User: A glutamate in a loop of the target, a Myxococcales nucleotidyltransferase, sits among an antibody Fv's tryptophan, alanine and arginine side chains.

Target: MNSDFDALLSRLAQYRVKYLVVGGYAVIHYCEPRYTKDIDIFVEASVVNAGRLRSALEDFAGPLPELSDEDLCDPKRVIMMGRPPTRIDILKSIDGVRFQTAWRNRARVKIGDRMVNLISRRDLIRNKQASGRPQDLLDLAWLRAK

Starting Fv: VH: QVQLVQSGAEVKKPGSSVKVSCKASGGIFSSYTFSWVRQAPGQGLEWMGWIAPFNGKKNYAQKFQGRVIITADESSNTAYMELNSLKSEDTAVYYCAKRWSILGGPIDTGDSGYNFIWGQGTMVTVSS VL: DIVLTQTPLSLPVSLGDQASISCRSSQSLLTSSGNTFLHWYLQKPGQSPKLLIYKVSNRASGVPDRFSGSGSGTDFTLKISRVEAEDLGVYFCSQLASNGRLTFGAGTKLELK

The predicted pose of the binder on its target:
């Protein structure tokens, strides 16, 4: 696991942020290992969780005066960090999946040396079906081939 | 490897306006916060305001509220600062500075989020 | 706005001296997350400011260990254990509060006697 990703996940855990790893890292967990450059983090869009997220991000990378607490909750805003290949996306919504349902269904898995909260296989399939982009359709084929 | 290149020196008359440009190269432009800071001759640093192109949010220092307009143009990777109703006490070097933030810089737990990358400065002289 | 007051404004030294610079804020800089976003910069003549210390006491990359920062709440100190010629210039404290307003101290000129 990239050291920046591990450092971020450490802070998310430390500050008790409700989060789920989704996207390519989740696909790798359920399917064949492949190289991925990005990590996608799905967070609960609540006032309480936004405060926790702000504390974690400020400890990780510094103050965020440009982001209001409303921005941290806004499902239309993606918080993007870094540059490819080390890109982190923090999402407050994903297609076809509600956070509360995915949280209850979450897997707790070891990625590298770290225990992380991961979207369930079923919810990942629902997300990929709803998104429908070319890469999502490829990921669906892998996820369904089990 | 982000660099900030500012427009050249200007000489202005009192009551006029100046618009200083700050072109960024490298990185994702919308992922930075751009601050404008001035330094009068022999004086300290004075923050004027910032813009976050990510969401269009701005914040101006109270002293400059109503006189300063800070904008950003993502298509040209350029931030701008316009200062209106110039006075002789506005004679200063004007810096743009960007902060590596969680929104666009390298991701690490070190000094990256606190270290400003500064433009070369633009001397603005206000004289009659 | 938060006001940062630096003392002294001018600090004459001989090479090899210890130097100490104070920065006091008009209100506490301790955030609800337990962080304090108080930083120190050095500006040499003809140059833009360079970061020395971030979050009160952390040295920036490449900064020698003769520089140290300390303090909490409203009172902060930068110390140089043995001043070298390359340390001459103007030192600024700064803060970026959660209200989005960046402020700087007036500066302390470190100069030879």
């Amino acid at each position: 696991m990239n050291s920046d990703f591990d450092a971020l996940l450490s802070r998310l855990a430390q500050y008790r942020v409700k989060y789920l790893v989704v996207g390519g890292y989740a696909v790798i967990h359920y399917c064949e290992p492949r190289y991925t450059k990005d990590i996608d983090i799905f967070v609960e869009a609540s006032v309480v969780n936004a405060g926790r997220l702000r504390s974690a991000l400020e400890d990780f990378a510094g103050p965020l005066p440009e982001l209001s607490d409303e921005d941290l909750c806004d499902p239309k805003r993606v918080i993007m960090m870094g540059r490819p290949p080390t890109r982190i996306d923090i999402l407050k919504s994903i297609d076809g999946v509600r956070f509360q349902t995915a949280w209850r269904n979450r897997a707790r898995v070891k990625i590298g040396d770290r225990m992380v909260n991961l979207i369930s296989r079923r919810d990942l399939i629902r997300n990929k079906q709803a998104s429908g982009r070319p890469q999502d359709l490829l990921d669906l084929a892998w996820l369904r081939a089990k | 490897q982000v660099q900030l290149v500012q427009s050249g020196a200007e000489v202005k008359k009192p009551g006029s306006s100046v618009k200083v440009s700050c072109k960024a190269s490298g990185g994702i432009f919308s992922s930075y916060t751009f601050s404008w800071v001035r330094q009068a001759p022999g004086q300290g640093l004075e923050w004027m305001g910032w813009i976050a192109p990510f969401n269009g949010k701005k914040n101006y220092a109270q002293k400059f509220q109503g006189r300063v307009i800070i904008t950003a143009d993502e298509s040209s990777n350029t931030a701008y600062m316009e200062l209106n109703s110039l006075k002789s006490e506005d004679t200063a070097v004007y810096y743009c500075a960007k902060r590596w933030s969680i929104l666009g810089g390298p991701i690490d737990t070190g000094d990256s989020g606190y270290n400003f990358i500064w433009g070369q400065g633009t001397m603005v002289t206000v004289s009659s | 706005d938060i006001v940062l007051t630096q003392t002294p404004l001018s600090l004459p030294v001989s090479l090899g001296d210890q130097a100490s610079i104070s920065c006091r804020s008009s209100q506490s800089l301790l955030t609800s997350s337990g962080n304090t976003f108080l930083h120190w910069y050095l500006q040499k003549p003809g140059q833009s400011p360079k970061l020395l210390i971030y979050k009160v006491s952390n040295r920036a990359s490449g900064v020698p260990d003769r520089f140290s920062g300390s303090g909490s709440g409203t009172d902060f100190t930068l110390k140089i254990s043995r001043v070298e010629a390359e340390d001459l210039g103007v030192y600024f404290c700064s803060q970026l509060a959660s209200n989005g307003r960046l402020t700087f101290g007036a500066g302390t000129k470190l100069e030879l006697k």

What holds it there?

Model: Numbering each chain sequentially, that is target Glu66, salt-bridged to heavy-chain Arg99 and flanked by heavy-chain Trp50 and Ala52. All structures and binding outcomes here are computed, not measured.

User: The starting Fv is our parent. Heavy-chain Thr109 rests against target Phe60. With tyrosine in its place, is the mutant predicted to bind more strongly?

Model: No, it appears comparable. Tyrosine only grazes target Ala61, while the heavy-chain Ile102 backbone gains a hydrogen bond to Glu66, perhaps compensating. The parent stays.

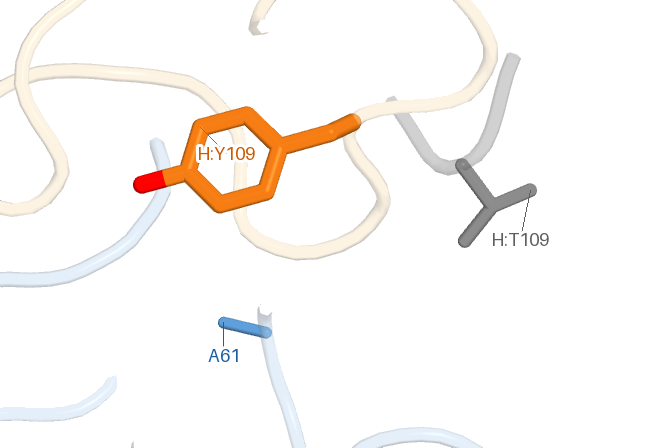
Tyrosine in place of heavy-chain Thr109 near Ala61, with old side chains gray, new ones orange and target residues blue. In every panel, a dashed line is a polar contact in that particular model; the text counts only contacts that most of the models share.

User: Take tyrosines in place of heavy-chain Trp100 and Gly105, and tryptophan in place of light-chain Leu96. Trp100 has no steady contact, Gly105 brushes target Met81 and Gly82, and Leu96 meets Pro63 and Pro65. Is complex formation favoured or disfavoured?

Model: Neither, by prediction. Tyr105 leans on Gly82, but Trp96 keeps only Pro63, and contacts with target Ile79 and Phe60 lapse elsewhere. Gains and losses may cancel. The parent stays.

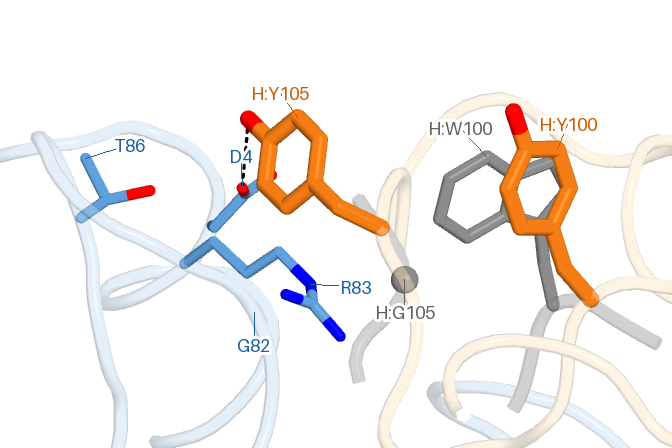
Tyrosines in place of heavy-chain Trp100 and Gly105, with target Gly82 and Arg83.

User: Any binding benefit from glycine in place of heavy-chain Arg99, asparagine in place of Gly104 and leucine in place of Tyr114? Besides Arg99's salt bridge, Gly104 skims target Met80, and Tyr114 covers Gly62 and Pro63.

Model: None. The set is a predicted liability and is dropped. No reliable pose emerges. Removing Glu66's charge partner is a plausible cause, though no swap is isolated.

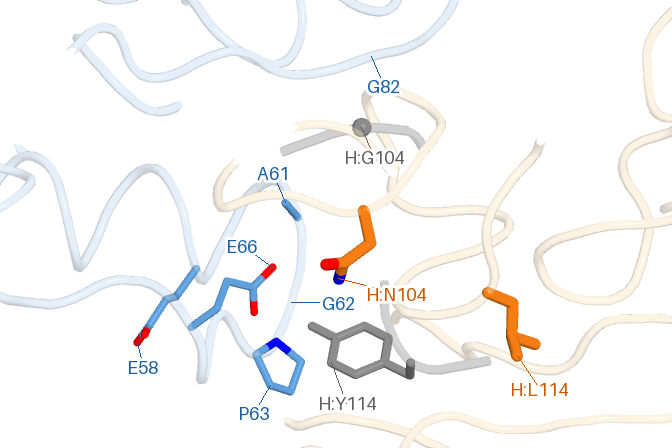
Asparagine in place of heavy-chain Gly104 and leucine in place of Tyr114, with target Gly62, Pro63 and Gly82.

User: Consider histidine in place of heavy-chain Trp50, asparagine in place of heavy-chain Leu103 and histidine in place of light-chain Ser33. Trp50 lines target Pro65 and Glu66, Leu103 meets Leu67 and Ile79, and Ser33 grazes Tyr15 and Ser55. Bad news for binding?

Model: Yes, the prediction is bad news, so the parent stays. The pose is uncertain, but shrinking an aromatic and making a leucine polar could both cost hydrophobic contact.

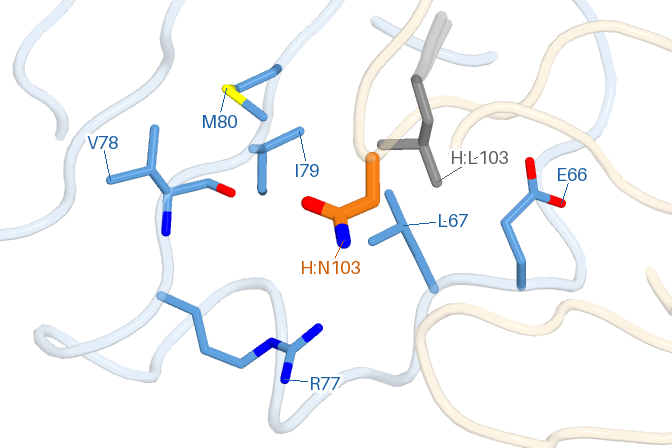
Asparagine in place of heavy-chain Leu103, with target Leu67 and Ile79.

User: Heavy-chain Gly27 has no steady target contact. With aspartate in its place, would the mutant bind more weakly than the parent, or more strongly?

Model: Much more strongly, the prediction says, making it the new parent. Aspartate makes no steady contact either, so any effect is presumably indirect. Heavy-chain Ile102 trades target Leu64 and Ile79 for Phe60 and a backbone hydrogen bond with Gly82. Heavy-chain Lys57 bonds to Glu66's backbone, while Asn55 releases target Asp71.

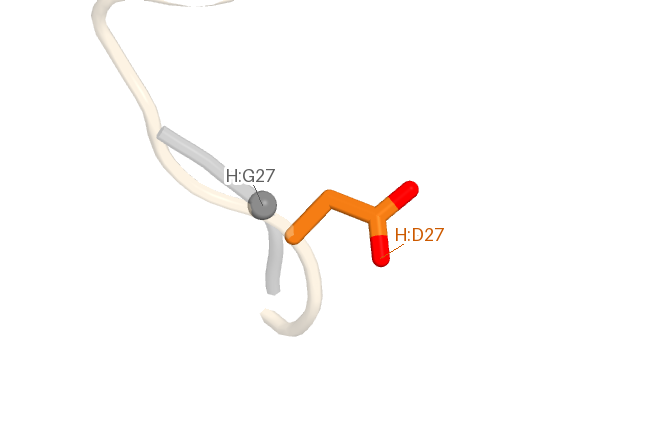
Aspartate in place of heavy-chain Gly27, with no target residue close enough to draw.

User: Heavy-chain Asp111 also lacks a steady contact. With glutamate in its place, should we expect improvement?

Model: Yes, improvement is expected, and the swap carries forward. Light-chain Asn35 gains a hydrogen bond to target Asp59, and heavy-chain Ile107 leaves Phe60. Glutamate itself stays clear of the target, so the contacts offer no direct explanation.

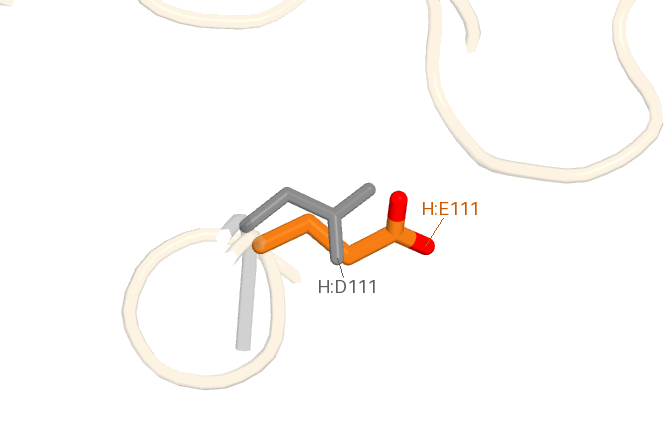
Glutamate in place of heavy-chain Asp111, with no target residue in range.

User: Heavy-chain Gly105 now shares a backbone hydrogen bond with target Gly82. Is phenylalanine in its place predicted to strengthen binding?

Model: No, binding appears far weaker, with no trustworthy pose, and the swap is dropped. The loop may now lie too close for a ring. Tyrosine was tolerated here, but alongside other swaps and in a parent lacking that bond.

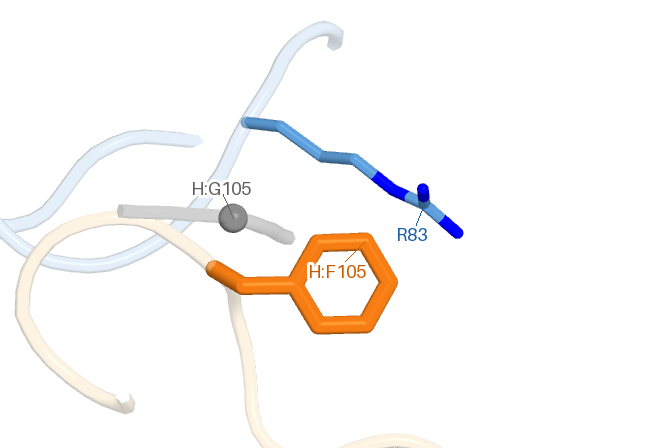
Phenylalanine in place of heavy-chain Gly105, near target Arg83.

User: Next are glycines in place of heavy-chain Ser30 and Ser112, and isoleucine in place of Thr33. Ser30 hydrogen-bonds to target Arg83, Thr33 touches Glu66, and Ser112 has no steady partner. Is the complex favoured or disfavoured?

Model: Disfavoured in the model, so the parent stays. Ile33 still touches Glu66, but Gly30 loses Arg83, and heavy-chain Lys57 loses its bonds to Glu66 and Ser68. Those losses may outweigh a new bond from heavy-chain Ser101 to Glu66.

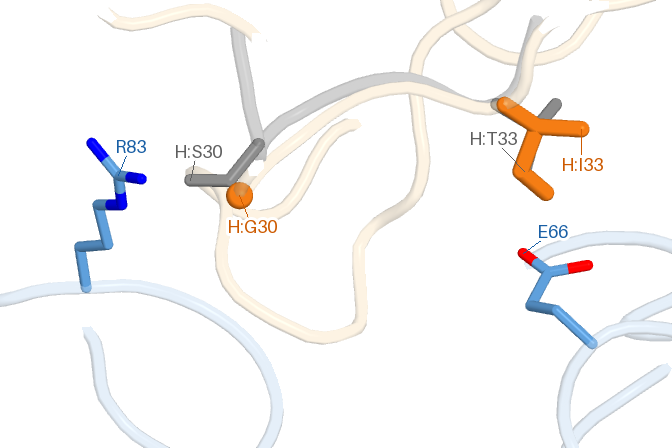
Isoleucine in place of heavy-chain Thr33 and glycine in place of Ser30, with target Glu66 and Arg83.

User: Any benefit from leucine in place of heavy-chain Gly104, serine in place of heavy-chain Thr109 and proline in place of light-chain Phe37? Gly104's backbone bonds to target Arg83, Thr109 meets Phe60, and Phe37 spans Glu58, Gly62 and Pro63.

Model: None. They are a large predicted liability and are discarded. Leu104 loses the bond, Ser109 loses Phe60, and Pro37 hardly reaches Pro63. Any of these could contribute.

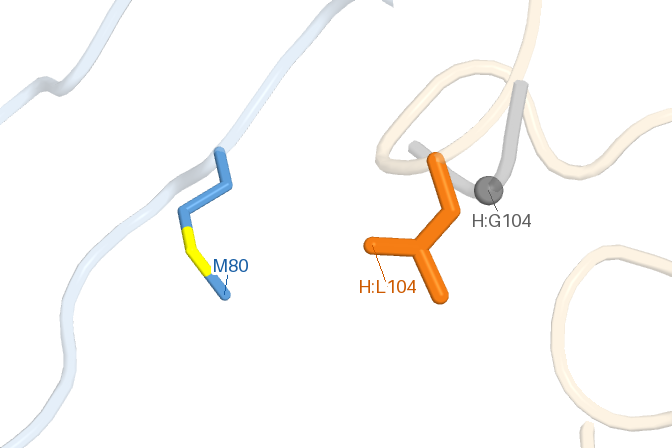
Leucine in place of heavy-chain Gly104, beside target Met80.

User: Take arginine in place of heavy-chain Pro106, valine in place of heavy-chain Ile107 and asparagine in place of light-chain Ser98. Pro106 contacts target Arg83; Ile107 meets Asp4, Gly82 and Ile88; Ser98 brushes Arg54, Glu58 and Pro65. Is that bad news?

Model: No, it's predicted good news, and this mutant becomes the parent. Arg106 only skims the target, and Val107 meets Asp4 and Phe60. Asn98 hydrogen-bonds to Arg54, Glu58 and Leu64's backbone, while light-chain Thr31 and Ser33 also bond to Glu58. That network may help, though the swaps share the credit.

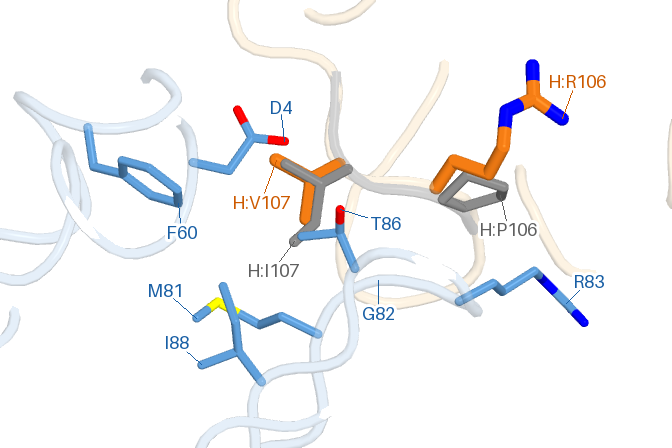
Valine in place of heavy-chain Ile107 and arginine in place of Pro106, with target Asp4, Phe60 and Arg83.

User: With aspartate in place of that hydrogen-bonding light-chain Asn98, would binding be weaker or stronger?

Model: Far weaker, the model suggests, so asparagine stays. Aspartate holds no steady contact, and light-chain bonds to target Ser55 and Asp59 vanish too. It cannot donate hydrogen bonds as the amide does, and Glu58 probably repels it.

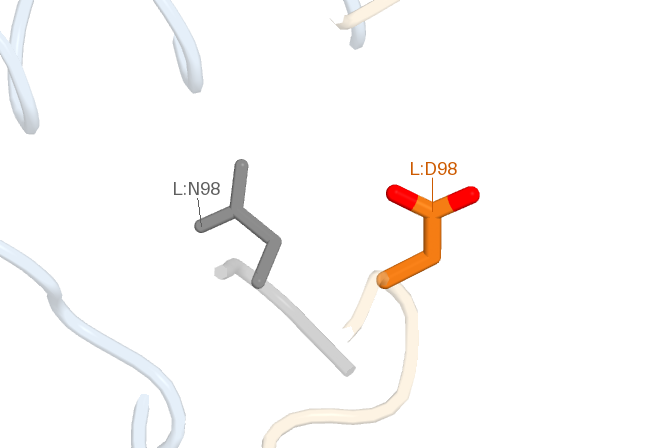
Aspartate in place of light-chain Asn98, with no target residue near enough to show.

User: Heavy-chain Ile102 nestles against target Phe60, Ala61 and Met81, its backbone bonded to Gly82. Should tryptophan in its place improve things?

Model: No, expect a steep decline; isoleucine stays. Tryptophan keeps the Gly82 bond, reaches Leu64 and bonds to Ala61's backbone, but loses Phe60. Heavy-chain Gly104's bond to Arg83 also goes, suggesting the bulk displaces the loop.

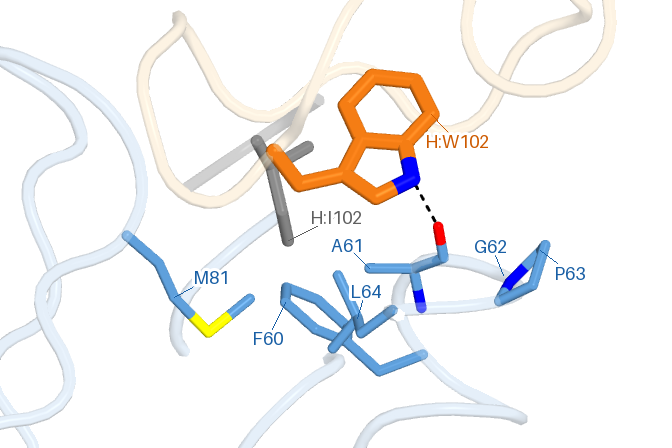
Tryptophan in place of heavy-chain Ile102, among target Phe60, Ala61, Leu64 and Met81.

User: Back at heavy-chain Gly105, backbone-bonded to target Gly82, is asparagine in its place predicted to bind more strongly?

Model: No, it appears far weaker, and glycine stays. The Gly82 bond survives, but neighbouring Gly104 loses Arg83. This loop conformation may depend on glycine's small size or backbone freedom.

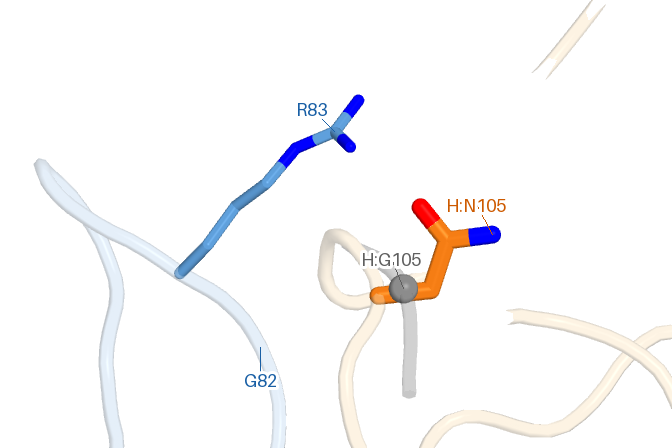
Asparagine in place of heavy-chain Gly105, with target Gly82 and Arg83.

User: Light-chain Phe37 lies across target Glu58, Gly62 and Pro63. Does serine in its place favour or disfavour the complex?

Model: It is strongly disfavoured in the prediction, with no dependable pose, so phenylalanine stays. Serine, like proline earlier, probably cannot cover the surface that the aromatic ring does.

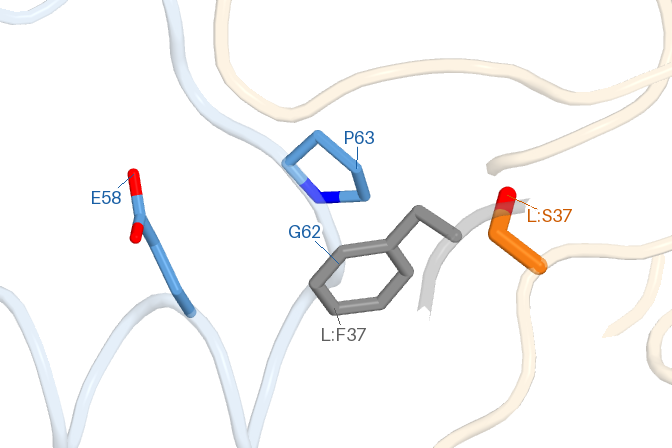
Serine in place of light-chain Phe37, with target Glu58, Gly62 and Pro63.

User: Which design comes out best, and what does this target want?

Model: The best carries heavy-chain Asp27, Arg106, Val107 and Glu111 with light-chain Asn98, and is predicted to bind far better than the start.

Final Fv: VH: QVQLVQSGAEVKKPGSSVKVSCKASGDIFSSYTFSWVRQAPGQGLEWMGWIAPFNGKKNYAQKFQGRVIITADESSNTAYMELNSLKSEDTAVYYCAKRWSILGGRVDTGESGYNFIWGQGTMVTVSS VL: DIVLTQTPLSLPVSLGDQASISCRSSQSLLTSSGNTFLHWYLQKPGQSPKLLIYKVSNRASGVPDRFSGSGSGTDFTLKISRVEAEDLGVYFCSQLANNGRLTFGAGTKLELK

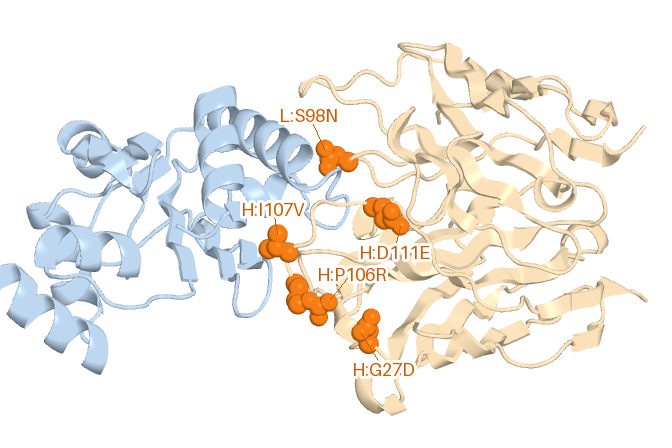
The final complex, with target pale blue, binder pale orange and changed side chains as orange spheres.

The predictions favour keeping heavy-chain Arg99's positive charge and Trp50's ring at target Glu66. They favour aliphatic heavy-chain Ile102 and Leu103 against the hydrophobic patch around Phe60, Leu67 and Met81, with glycines at heavy-chain 104 and 105 bonding to Arg83 and Gly82. The light chain needs an aromatic at 37 over Gly62 and Pro63, and neutral hydrogen-bond donors, notably Asn98, around Glu58 and Asp59. Acidic residues at heavy-chain 27 and 111 appear to help indirectly.

In this pose, the predictions argue against extra bulk at heavy-chain 102 or 105, a small side chain at light-chain 37, and negative charge at light-chain 98.